Client: I'd like to go through a small designed binder, starting with the surface it covers. The target is an AtuA-like ferredoxin-fold domain-containing protein from Actinomycetes, and the covered patch is mostly β-strand with a short helical stretch. These are the starting sequences.
Target: MTIEAQETTLDVPLFRLAQARSGDKNDTSDITVFMTSRELFEWIEPRLTEQVVKEFMAPLVHGDVQRYLLPRLYAFKFVCHQALGGGGSSSLRGDNLGKSMASALLRWVATDVPSDLARTSPLFDGPPVPTPKVAVR
Starting binder: MTEREKIIYLLEQLYKEFDDDGDIDIPLLESGSVDDISLDELKEIVAAFMFLKKGPDVDEDDYEDAKDEALDYVDNN

Predicted complex (target, then binder):
């Protein structure tokens, strides 16, 4: 008998592994991504690079992306220059992505995540497509 | 107050200021394990929040300044 659980990996959207929030000042936007564990932070770190984020956010970000590590918080802060804060339409996601840079980045799909690692996230079994949270000021 | 008590108080204020809506779960802070965290580690956490408090338009100098600010606060208070 062959067990088909060998080397099982999953393609997992970031919102199942992390929380995020964003802010803006003039045309600079930041996105802080808080991974749900140290192990997920370490796994994601070589993969969620400045270039990956810049390419993924290209409709909304036209300048450079700089990443800062906050390892004791299991977090990344991405500083995105020449960010419009708006763009993509509600037709792409059913809401206005121009209102939340964080909710846009949380849709990034981490590929080939070890399934046992992904399942350690308390967010793994959340709603299939959570509505982006809007911070109440 | 002891040095440890001062930095925990500062951390609580910085965290509350950062996430006053309670939307973000920080695993270390939610575990209630603050008493198990070394003083050096607490300083690193404070530096992280001081950096986050500087807002969106920051650079490497701000990142390094946040670390120095966390060290100076604890050493001078």
């Amino acid at each position: 008998m062959t067990i088909e659980a060998q080397e099982t990996t999953l393609d997992v959207p970031l919102f199942r592994l992390a929380q995020a929030r964003s802010g803006d000042k003039n045309d600079t936007s930041d996105i802080t991504v808080f991974m749900t564990s140290r192990e997920l932070f370490e796994w994601i770190e070589p993969r969620l690079t400045e270039q990956v984020v810049k390419e993924f956010m290209a409709p909304l970000v036209h300048g450079d992306v700089q990443r800062y590590l906050l390892p004791r918080l299991y977090a990344f802060k991405f500083v995105c220059h020449q960010a419009l804060g708006g763009g993509g339409s509600s037709s792409l996601r059913g809401d206005n992505l121009g209102k939340s840079m964080a909710s846009a980045l949380l849709r990034w799909v981490a590929t080939d995540v070890p399934s046992d690692l992904a399942r350690t996230s308390p967010l793994f079994d959340g709603p299939p497509v959570p509505t982006p949270k809007v911070a109440v000021r | 107050m002891t040095e440890r008590e001062k930095i925990i108080y500062l951390l609580e204020q910085l965290y509350k200021e950062f996430d006053d809506d309670g939307d973000i779960d920080i695993p270390l802070l939610e575990s209630g394990s603050v008493d198990d965290i070394s003083l050096d580690e607490l300083k690193e956490i404070v530096a992280a929040f001081m950096f986050l408090k500087k807002g969106p338009d920051v650079d490497e100098d701000d990142y390094e300044d946040a670390k120095d600010e966390a060290l100076d606060y604890v050493d001078n208070n």
What does the patch look like?

Consultant: It mixes greasy and charged residues. Target Phe34, Leu70 and Leu73 offer hydrophobic surface, target Tyr68 adds an aromatic ring, and target Arg21, Lys25, Arg72 and Lys77 bring positive charge. The binder lays Phe18, Ile24, Ile26, Phe49, Phe51 and Leu52 on this patch, while its Asp19 and Glu41 form salt bridges with target Arg21 and Arg72. Everything we discuss, structures and binding effects alike, is computed from structure prediction; none of it has been measured.

Client: The first step pairs V34L with Y63F. Binder Val34, in a loop, has no lasting contact with the target. Binder Tyr63, in the fourth helix, packs against target Tyr68, and its side chain hydrogen-bonds to the backbone of target Leu69. Is this variant predicted to outperform the working design?

Consultant: No, the two are predicted to perform about alike, so the starting design remains the working design. Leu34 still makes no lasting contact. Phe63 keeps its packing on target Tyr68 but, lacking a hydroxyl, loses the hydrogen bond. That bond may be worth little here, unless the other replacement masks its loss.

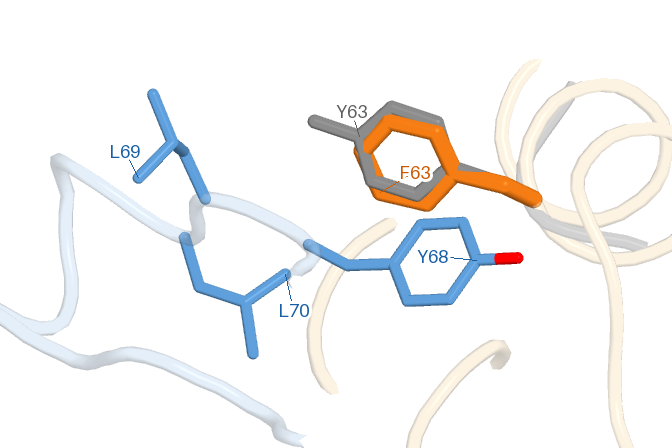
Y63F on the binder, old side chain gray and new one orange, with target Tyr68, Leu69 and Leu70 in blue. These views use one predicted model apiece and draw its polar contacts as dashes; the text goes by what most predictions agree on, which may be fewer bonds.

Client: Next come F18W, V58M and D59M. Binder Phe18, in the first helix, packs on target Arg21 and Phe34, and its backbone hydrogen-bonds to Arg21. Binder Val58 and Asp59, in a loop, only graze the target around Tyr68. Is this an improvement in predicted binding?

Consultant: No, the prediction is a large regression, and the working design is unchanged. Trp18 keeps all of Phe18's contacts, Met58 now packs on target Tyr68 and Lys77, and Met59 still only grazes Tyr68. Elsewhere, binder Glu60 loses its backbone hydrogen bond to target Tyr68. The contacts don't clearly explain so large a drop, and the three replacements can't be separated.

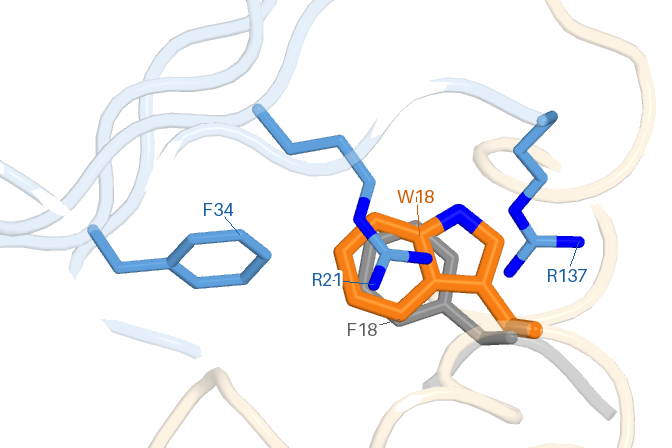
F18W on the binder, with target Arg21, Phe34 and Arg137.

Client: This step combines L52A and D57Q. Binder Leu52, in the third helix, packs on target Thr32 and Leu70; binder Asp57, in a loop, packs on target Thr28. Weaker or stronger, by prediction?

Consultant: Much weaker, so the working design stays. Ala52 loses both packing contacts, though its backbone gains a hydrogen bond to target Lys77. Gln57 moves to target Lys25, and binder Tyr63 no longer packs on target Tyr68. Alanine probably offers too little hydrophobic surface here, but D57Q may share the blame.

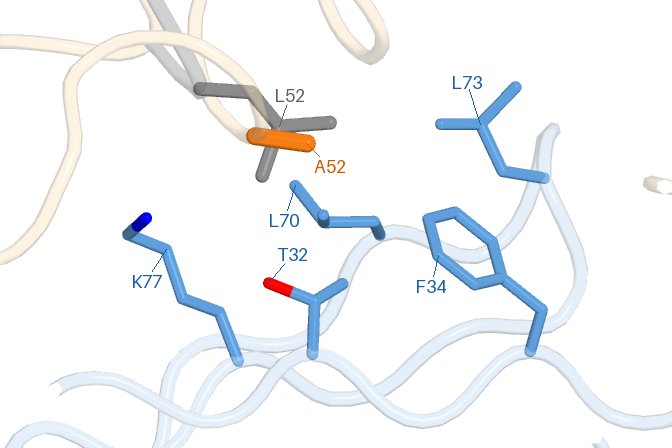
L52A on the binder, with target Thr32, Phe34, Leu70, Leu73 and Lys77.

Client: Now D20P, D23L and I45V. Binder Asp20, in a loop, has no lasting contact. Binder Asp23, in the same loop, makes a backbone hydrogen bond to target Gln19. Binder Ile45, in the third helix, lightly touches target Arg72 and Leu73. Which word fits the predicted binding, stronger or weaker?

Consultant: Stronger, by a plain margin, and this variant becomes the working design. Leu23 keeps the backbone hydrogen bond and also packs on target Lys133. Val45 packs on target Arg72, while Pro20 still touches nothing. The added packing may help, but the gain belongs to the set, not to any one replacement.

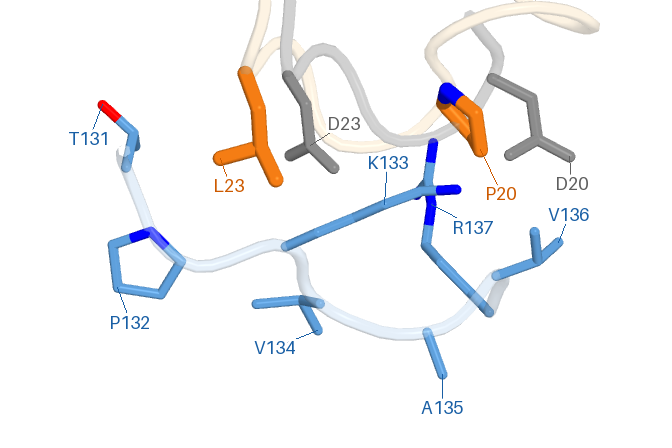
D23L and D20P on the binder, with target residues Thr131 to Arg137.

Client: On that new design, the step is L23E, F51I and D59K. Binder Leu23 has the contacts you just gave, binder Phe51 in the third helix packs on target Tyr68 and Lys77, and binder Asp59 grazes Tyr68. Does predicted binding go down?

Consultant: Yes, it is predicted to go down a long way, and the working design is kept. Glu23 retains the backbone hydrogen bond and gains a salt bridge with target Arg21. Ile51 packs on target Leu70 and Lys77 but leaves Tyr68, and Lys59 still only grazes it. Binder Tyr63 loses its contacts with target Tyr68 and Leu69. Losing an aromatic ring at position 51 is a likely cost, though not an isolated one.

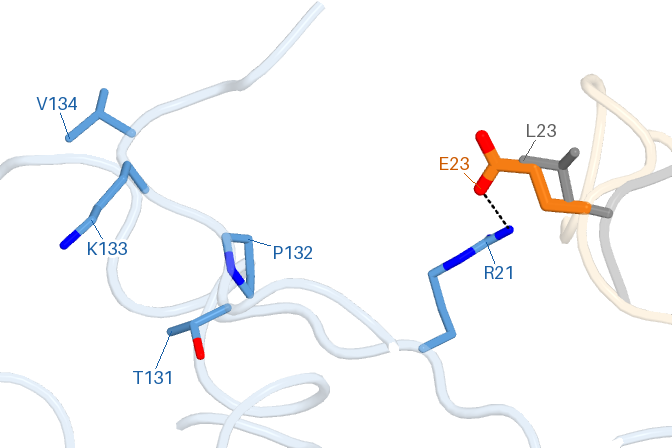
L23E on the binder, with target Arg21, Thr131, Pro132, Lys133 and Val134.

Client: Then D19Q, F49I and D59E. Binder Asp19, in a loop, forms a salt bridge with target Arg21; binder Phe49, in the third helix, packs on target Leu73; Asp59 is the grazing residue again. Would the target be bound less tightly?

Consultant: Yes, much less tightly according to the prediction, so nothing carries forward. Gln19 hardly touches target Arg21, Ile49 still packs on Leu73, and Glu59 has no lasting contact. The backbone hydrogen bonds from binder Leu23 and Asp25 to target Gln19 also vanish. Neutral glutamine cannot replace the lost salt bridge, which probably contributes.

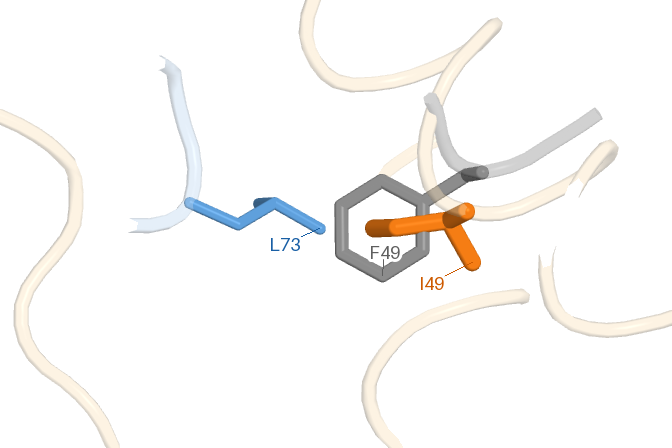
F49I on the binder, with target Leu73.

Client: The following step is P20E, E41R and F49Y. Binder Pro20 touches nothing, binder Glu41 in the third helix packs on target Arg72 and forms a salt bridge with it, and Phe49 packs on Leu73. Is the variant predicted to outperform the working design?

Consultant: No, it is predicted to underperform badly, and the working design stands. Glu20 remains without contact and Tyr49 still packs on target Leu73. Arg41 still lies against target Arg72, but now with like charge. That repulsion is the likeliest problem visible in the contacts, although three replacements arrived together.

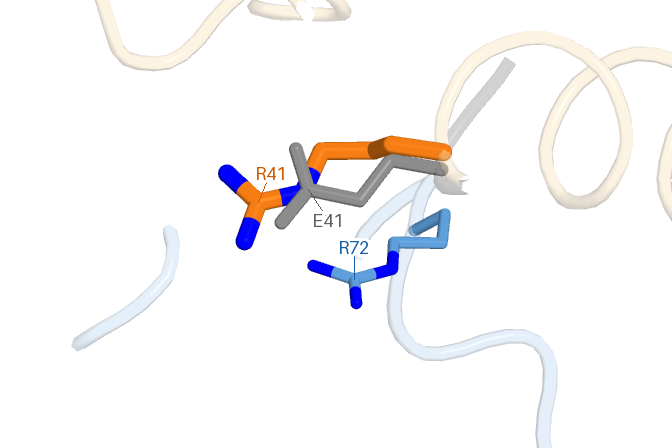
E41R on the binder, with target Arg72.

Client: Here are F49Y, F51W and E60F. Binder Phe49 packs on target Leu73, and Phe51 on target Tyr68 and Lys77. Binder Glu60, in the fourth helix, makes a backbone hydrogen bond to Tyr68. Is this a predicted improvement?

Consultant: No, it is a large predicted regression, and the working design is retained. Tyr49 keeps its contact, and Trp51 keeps both of Phe51's while adding target Leu70. Phe60 only grazes Tyr68, without the backbone hydrogen bond. Binder Glu44 also loses a salt bridge with target Arg72. Those losses may outweigh the extra packing, but the cause isn't isolated.

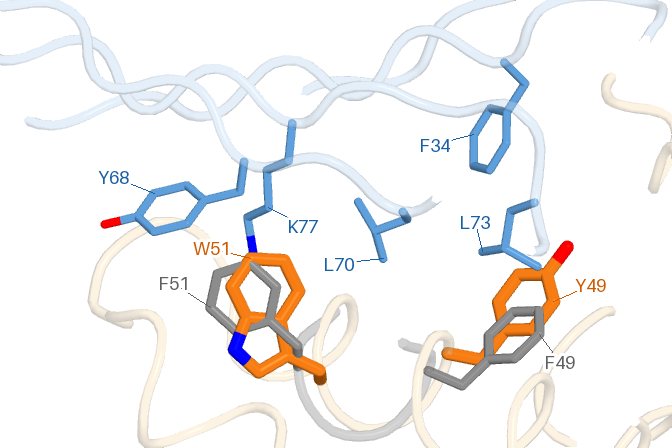
F51W and F49Y on the binder, with target Phe34, Tyr68, Leu70, Leu73 and Lys77.

Client: Next, F18D with P56Y. Binder Phe18 has its packing on target Arg21 and Phe34 plus the backbone hydrogen bond to Arg21. Binder Pro56, in a loop, packs on target Gly23, Asp24, Lys25 and Asp30. Weaker or stronger in the prediction?

Consultant: Weaker, by a wide margin; the working design doesn't change. The model can't place this variant reliably, so its new contacts can't be read. A charged aspartate is probably a poor substitute for phenylalanine beside target Phe34, but the contribution of P56Y remains unknown.

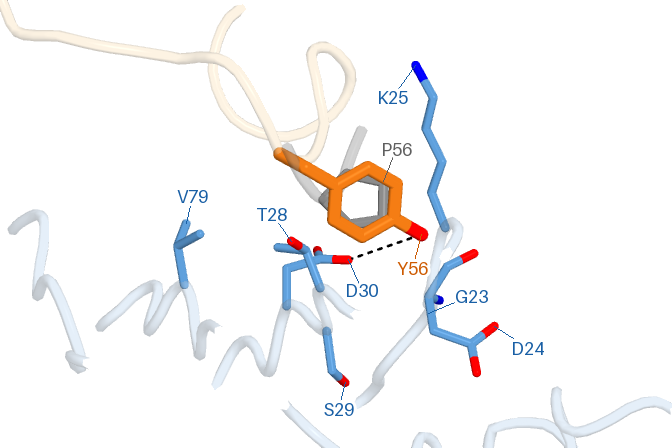
P56Y on the binder, with target Gly23, Asp24, Lys25, Thr28, Ser29, Asp30 and Val79.

Client: This one is E12Y with A48S. Binder Glu12, in the first helix, doesn't touch the target; binder Ala48, in the third helix, packs on target Leu70 and Leu73. Should I expect stronger or weaker binding?

Consultant: Stronger: the prediction is a plain improvement, and this variant becomes the working design. Tyr12 still has no target contact, and Ser48 packs on the same two leucines. The contacts therefore don't explain the gain, nor show which replacement matters. Serine is at least small enough to fit where alanine did.

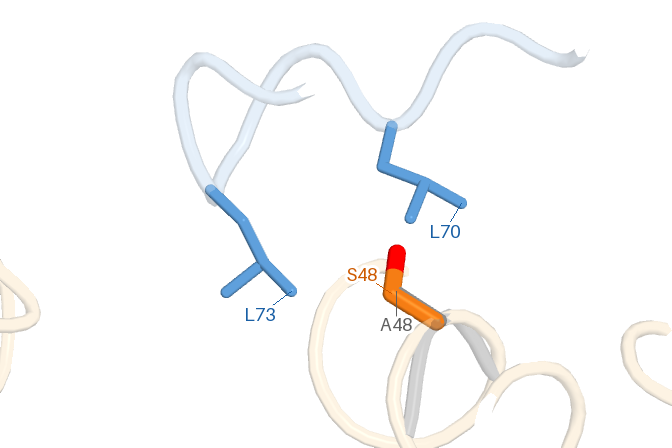
A48S on the binder, with target Leu70 and Leu73.

Client: From there, L52N and Y63F. In the new working design, binder Leu52 packs on target Phe34 as well as Thr32 and Leu70. Tyr63 has its packing on Tyr68 and its hydrogen bond to the Leu69 backbone. Is predicted binding going down?

Consultant: Yes, it drops sharply in the prediction, and the working design is kept. Asn52 gains hydrogen bonds to target Thr32 and Lys77 but no longer packs on Phe34. Phe63 merely grazes target Leu70. Polar asparagine probably suits this greasy spot less well than leucine. Y63F was level in its earlier pairing, which points towards L52N without proving it.

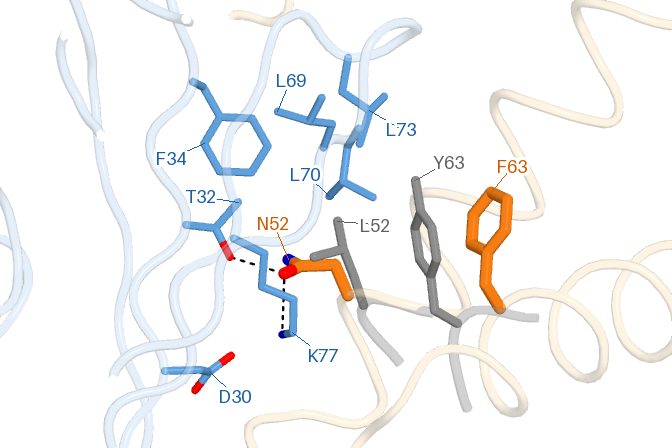
L52N and Y63F on the binder, with target Asp30, Thr32, Phe34, Leu69, Leu70, Leu73 and Lys77.

Client: Now I24N, P56E and Y63A. Binder Ile24, in a loop, packs on target Gln19, Arg21 and Phe34. Pro56 packs around target Lys25, and Tyr63 on Tyr68, as before. Will the target be held less tightly?

Consultant: Yes, far less tightly, as predicted, so the working design stays. There is no dependable placement from which to read new contacts. Asn24 and Ala63 both give up hydrophobic surface, a plausible reason for the loss, but the three effects can't be divided.

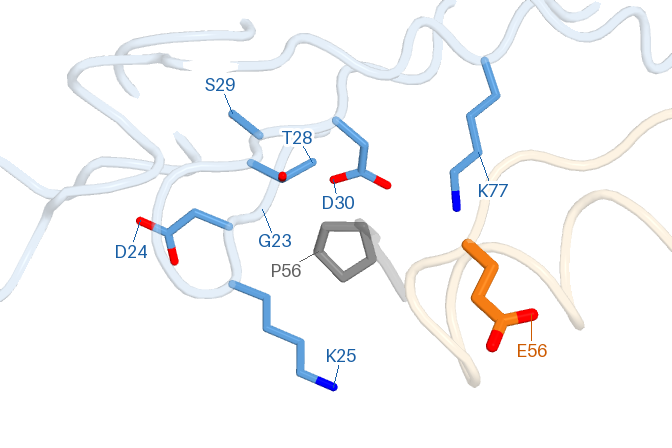
P56E laid onto the earlier design's pose, with target Gly23, Asp24, Lys25, Thr28, Ser29, Asp30 and Lys77.

Client: The next step joins F18R to S48A. Phe18 still packs on target Arg21 and Phe34, with its backbone hydrogen bond to Arg21, and Ser48 packs on target Leu70 and Leu73. Does the model have this variant outperforming the working design?

Consultant: No, it has it underperforming by a large margin, and the working design remains. Arg18 sits near target Arg21 with like charge and loses the packing on Phe34. Ala48 keeps both leucine contacts. Charge repulsion at position 18 is the likely main fault, though S48A came with it.

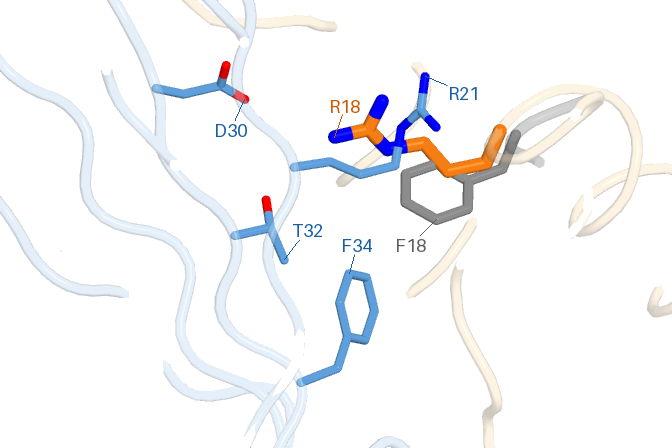
F18R on the binder, with target Arg21, Asp30, Thr32 and Phe34.

Client: Consider I24V, E44D and L52R. Ile24 packs on target Gln19, Arg21 and Phe34; binder Glu44, in the third helix, packs on target Arg72 and forms a salt bridge with it; Leu52 packs on target Thr32, Phe34 and Leu70. Is that a predicted improvement?

Consultant: No, a severe regression is predicted, and the working design is unchanged. Again the binder has no trustworthy placement, so the new contacts are unknown. A positive charge at position 52 probably fits poorly against target Phe34 and Leu70. The milder I24V and E44D can't be judged from this step.

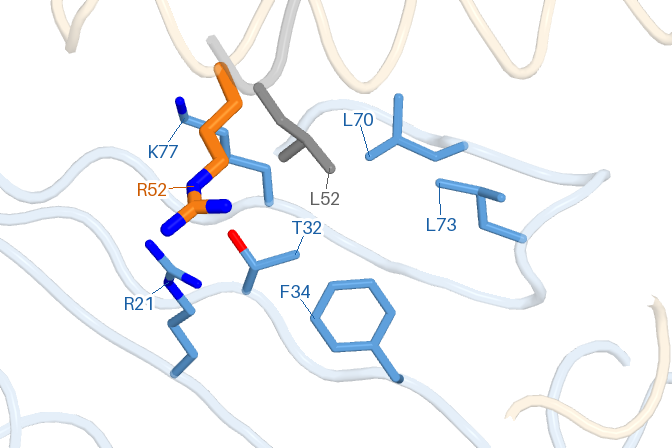
L52R laid onto the earlier design's pose, with target Arg21, Thr32, Phe34, Leu70, Leu73 and Lys77.

Client: Then F18Y, L52P and Y63H. All three old residues have the contacts already described: Phe18 on Arg21 and Phe34, Leu52 on Thr32, Phe34 and Leu70, and Tyr63 on Tyr68 and Leu69. Weaker or stronger?

Consultant: Much weaker in the prediction, so the working design holds. The pose is too uncertain to give new contacts. Proline tends to break helices, and position 52 lies in one, so L52P is a reasonable suspect. F18Y and Y63H remain unresolved.

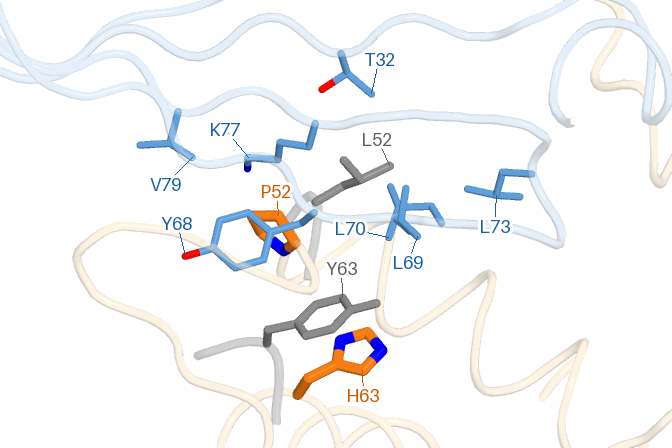
L52P and Y63H laid onto the earlier design's pose, with target Thr32, Tyr68, Leu69, Leu70, Leu73, Lys77 and Val79.

Client: And I24Y, P56L and Y63W? Ile24 packs on target Gln19, Arg21 and Phe34, Pro56 on Gly23, Asp24, Lys25 and Asp30, and Tyr63 on Tyr68 with its bond to Leu69. Which word describes the predicted binding?

Consultant: Weaker, and by a lot; the working design is kept. Tyr24 gains a side-chain hydrogen bond to the backbone of target Ala20 but leaves Phe34. Leu56 reaches target Thr28 and Ser29 yet loses Gly23. Trp63 packs on Leu70 instead of Tyr68. New contacts don't seem to repay the lost ones, but no single replacement can be blamed.

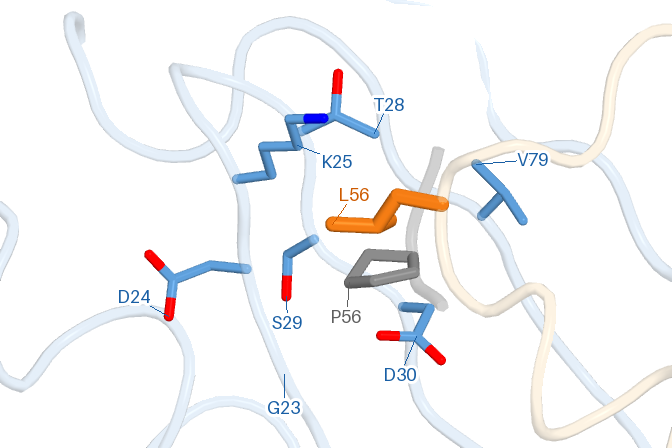
P56L on the binder, with target Gly23, Asp24, Lys25, Thr28, Ser29, Asp30 and Val79.

Client: Which design comes out on top overall?

Consultant: The one reached with E12Y and A48S, which also carries D20P, D23L and I45V. It is predicted to bind better than the starting design.
Final binder: MTEREKIIYLLYQLYKEFDPDGLIDIPLLESGSVDDISLDELKEVVASFMFLKKGPDVDEDDYEDAKDEALDYVDNN

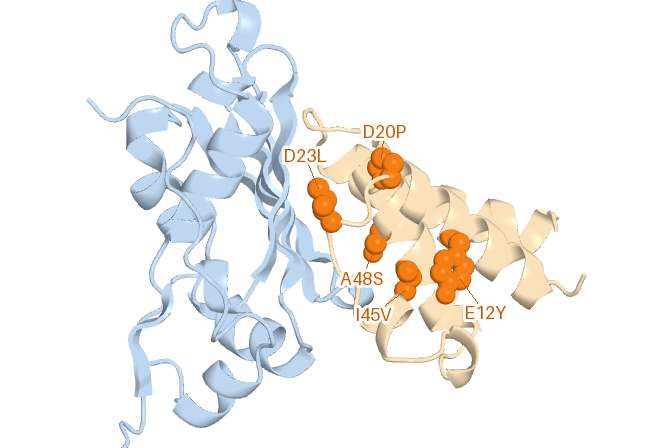
The whole final complex, target pale blue and binder pale orange, with side chains that differ from the start shown as orange spheres.

Client: So what does this target want from a binder?

Consultant: The predictions favor hydrophobic side chains at binder positions 18, 24, 49, 51 and 52, facing target Phe34, Tyr68, Leu70 and Leu73. Phe18 and Leu52 are the safest to keep: every step replacing either one fares much worse, always alongside other replacements. Pro56 belongs with them on the same evidence. At position 63 an aromatic ring looks sensible, and the hydroxyl may be dispensable.

Facing target Arg21 and Arg72, the predictions favor acids at binder positions 19, 41 and 44. Avoid positive charge at 18 and 41, and be wary of polar or charged residues, or proline, at 52. Small residues suit position 48. Leucine at 23 and valine at 45 came with a gain, though Leu23's packing on target Lys133 is absent from the final interface, where its backbone hydrogen bond to Gln19 remains. Finally, extra contacts alone are a poor guide: several variants gain some and are still predicted to bind much worse.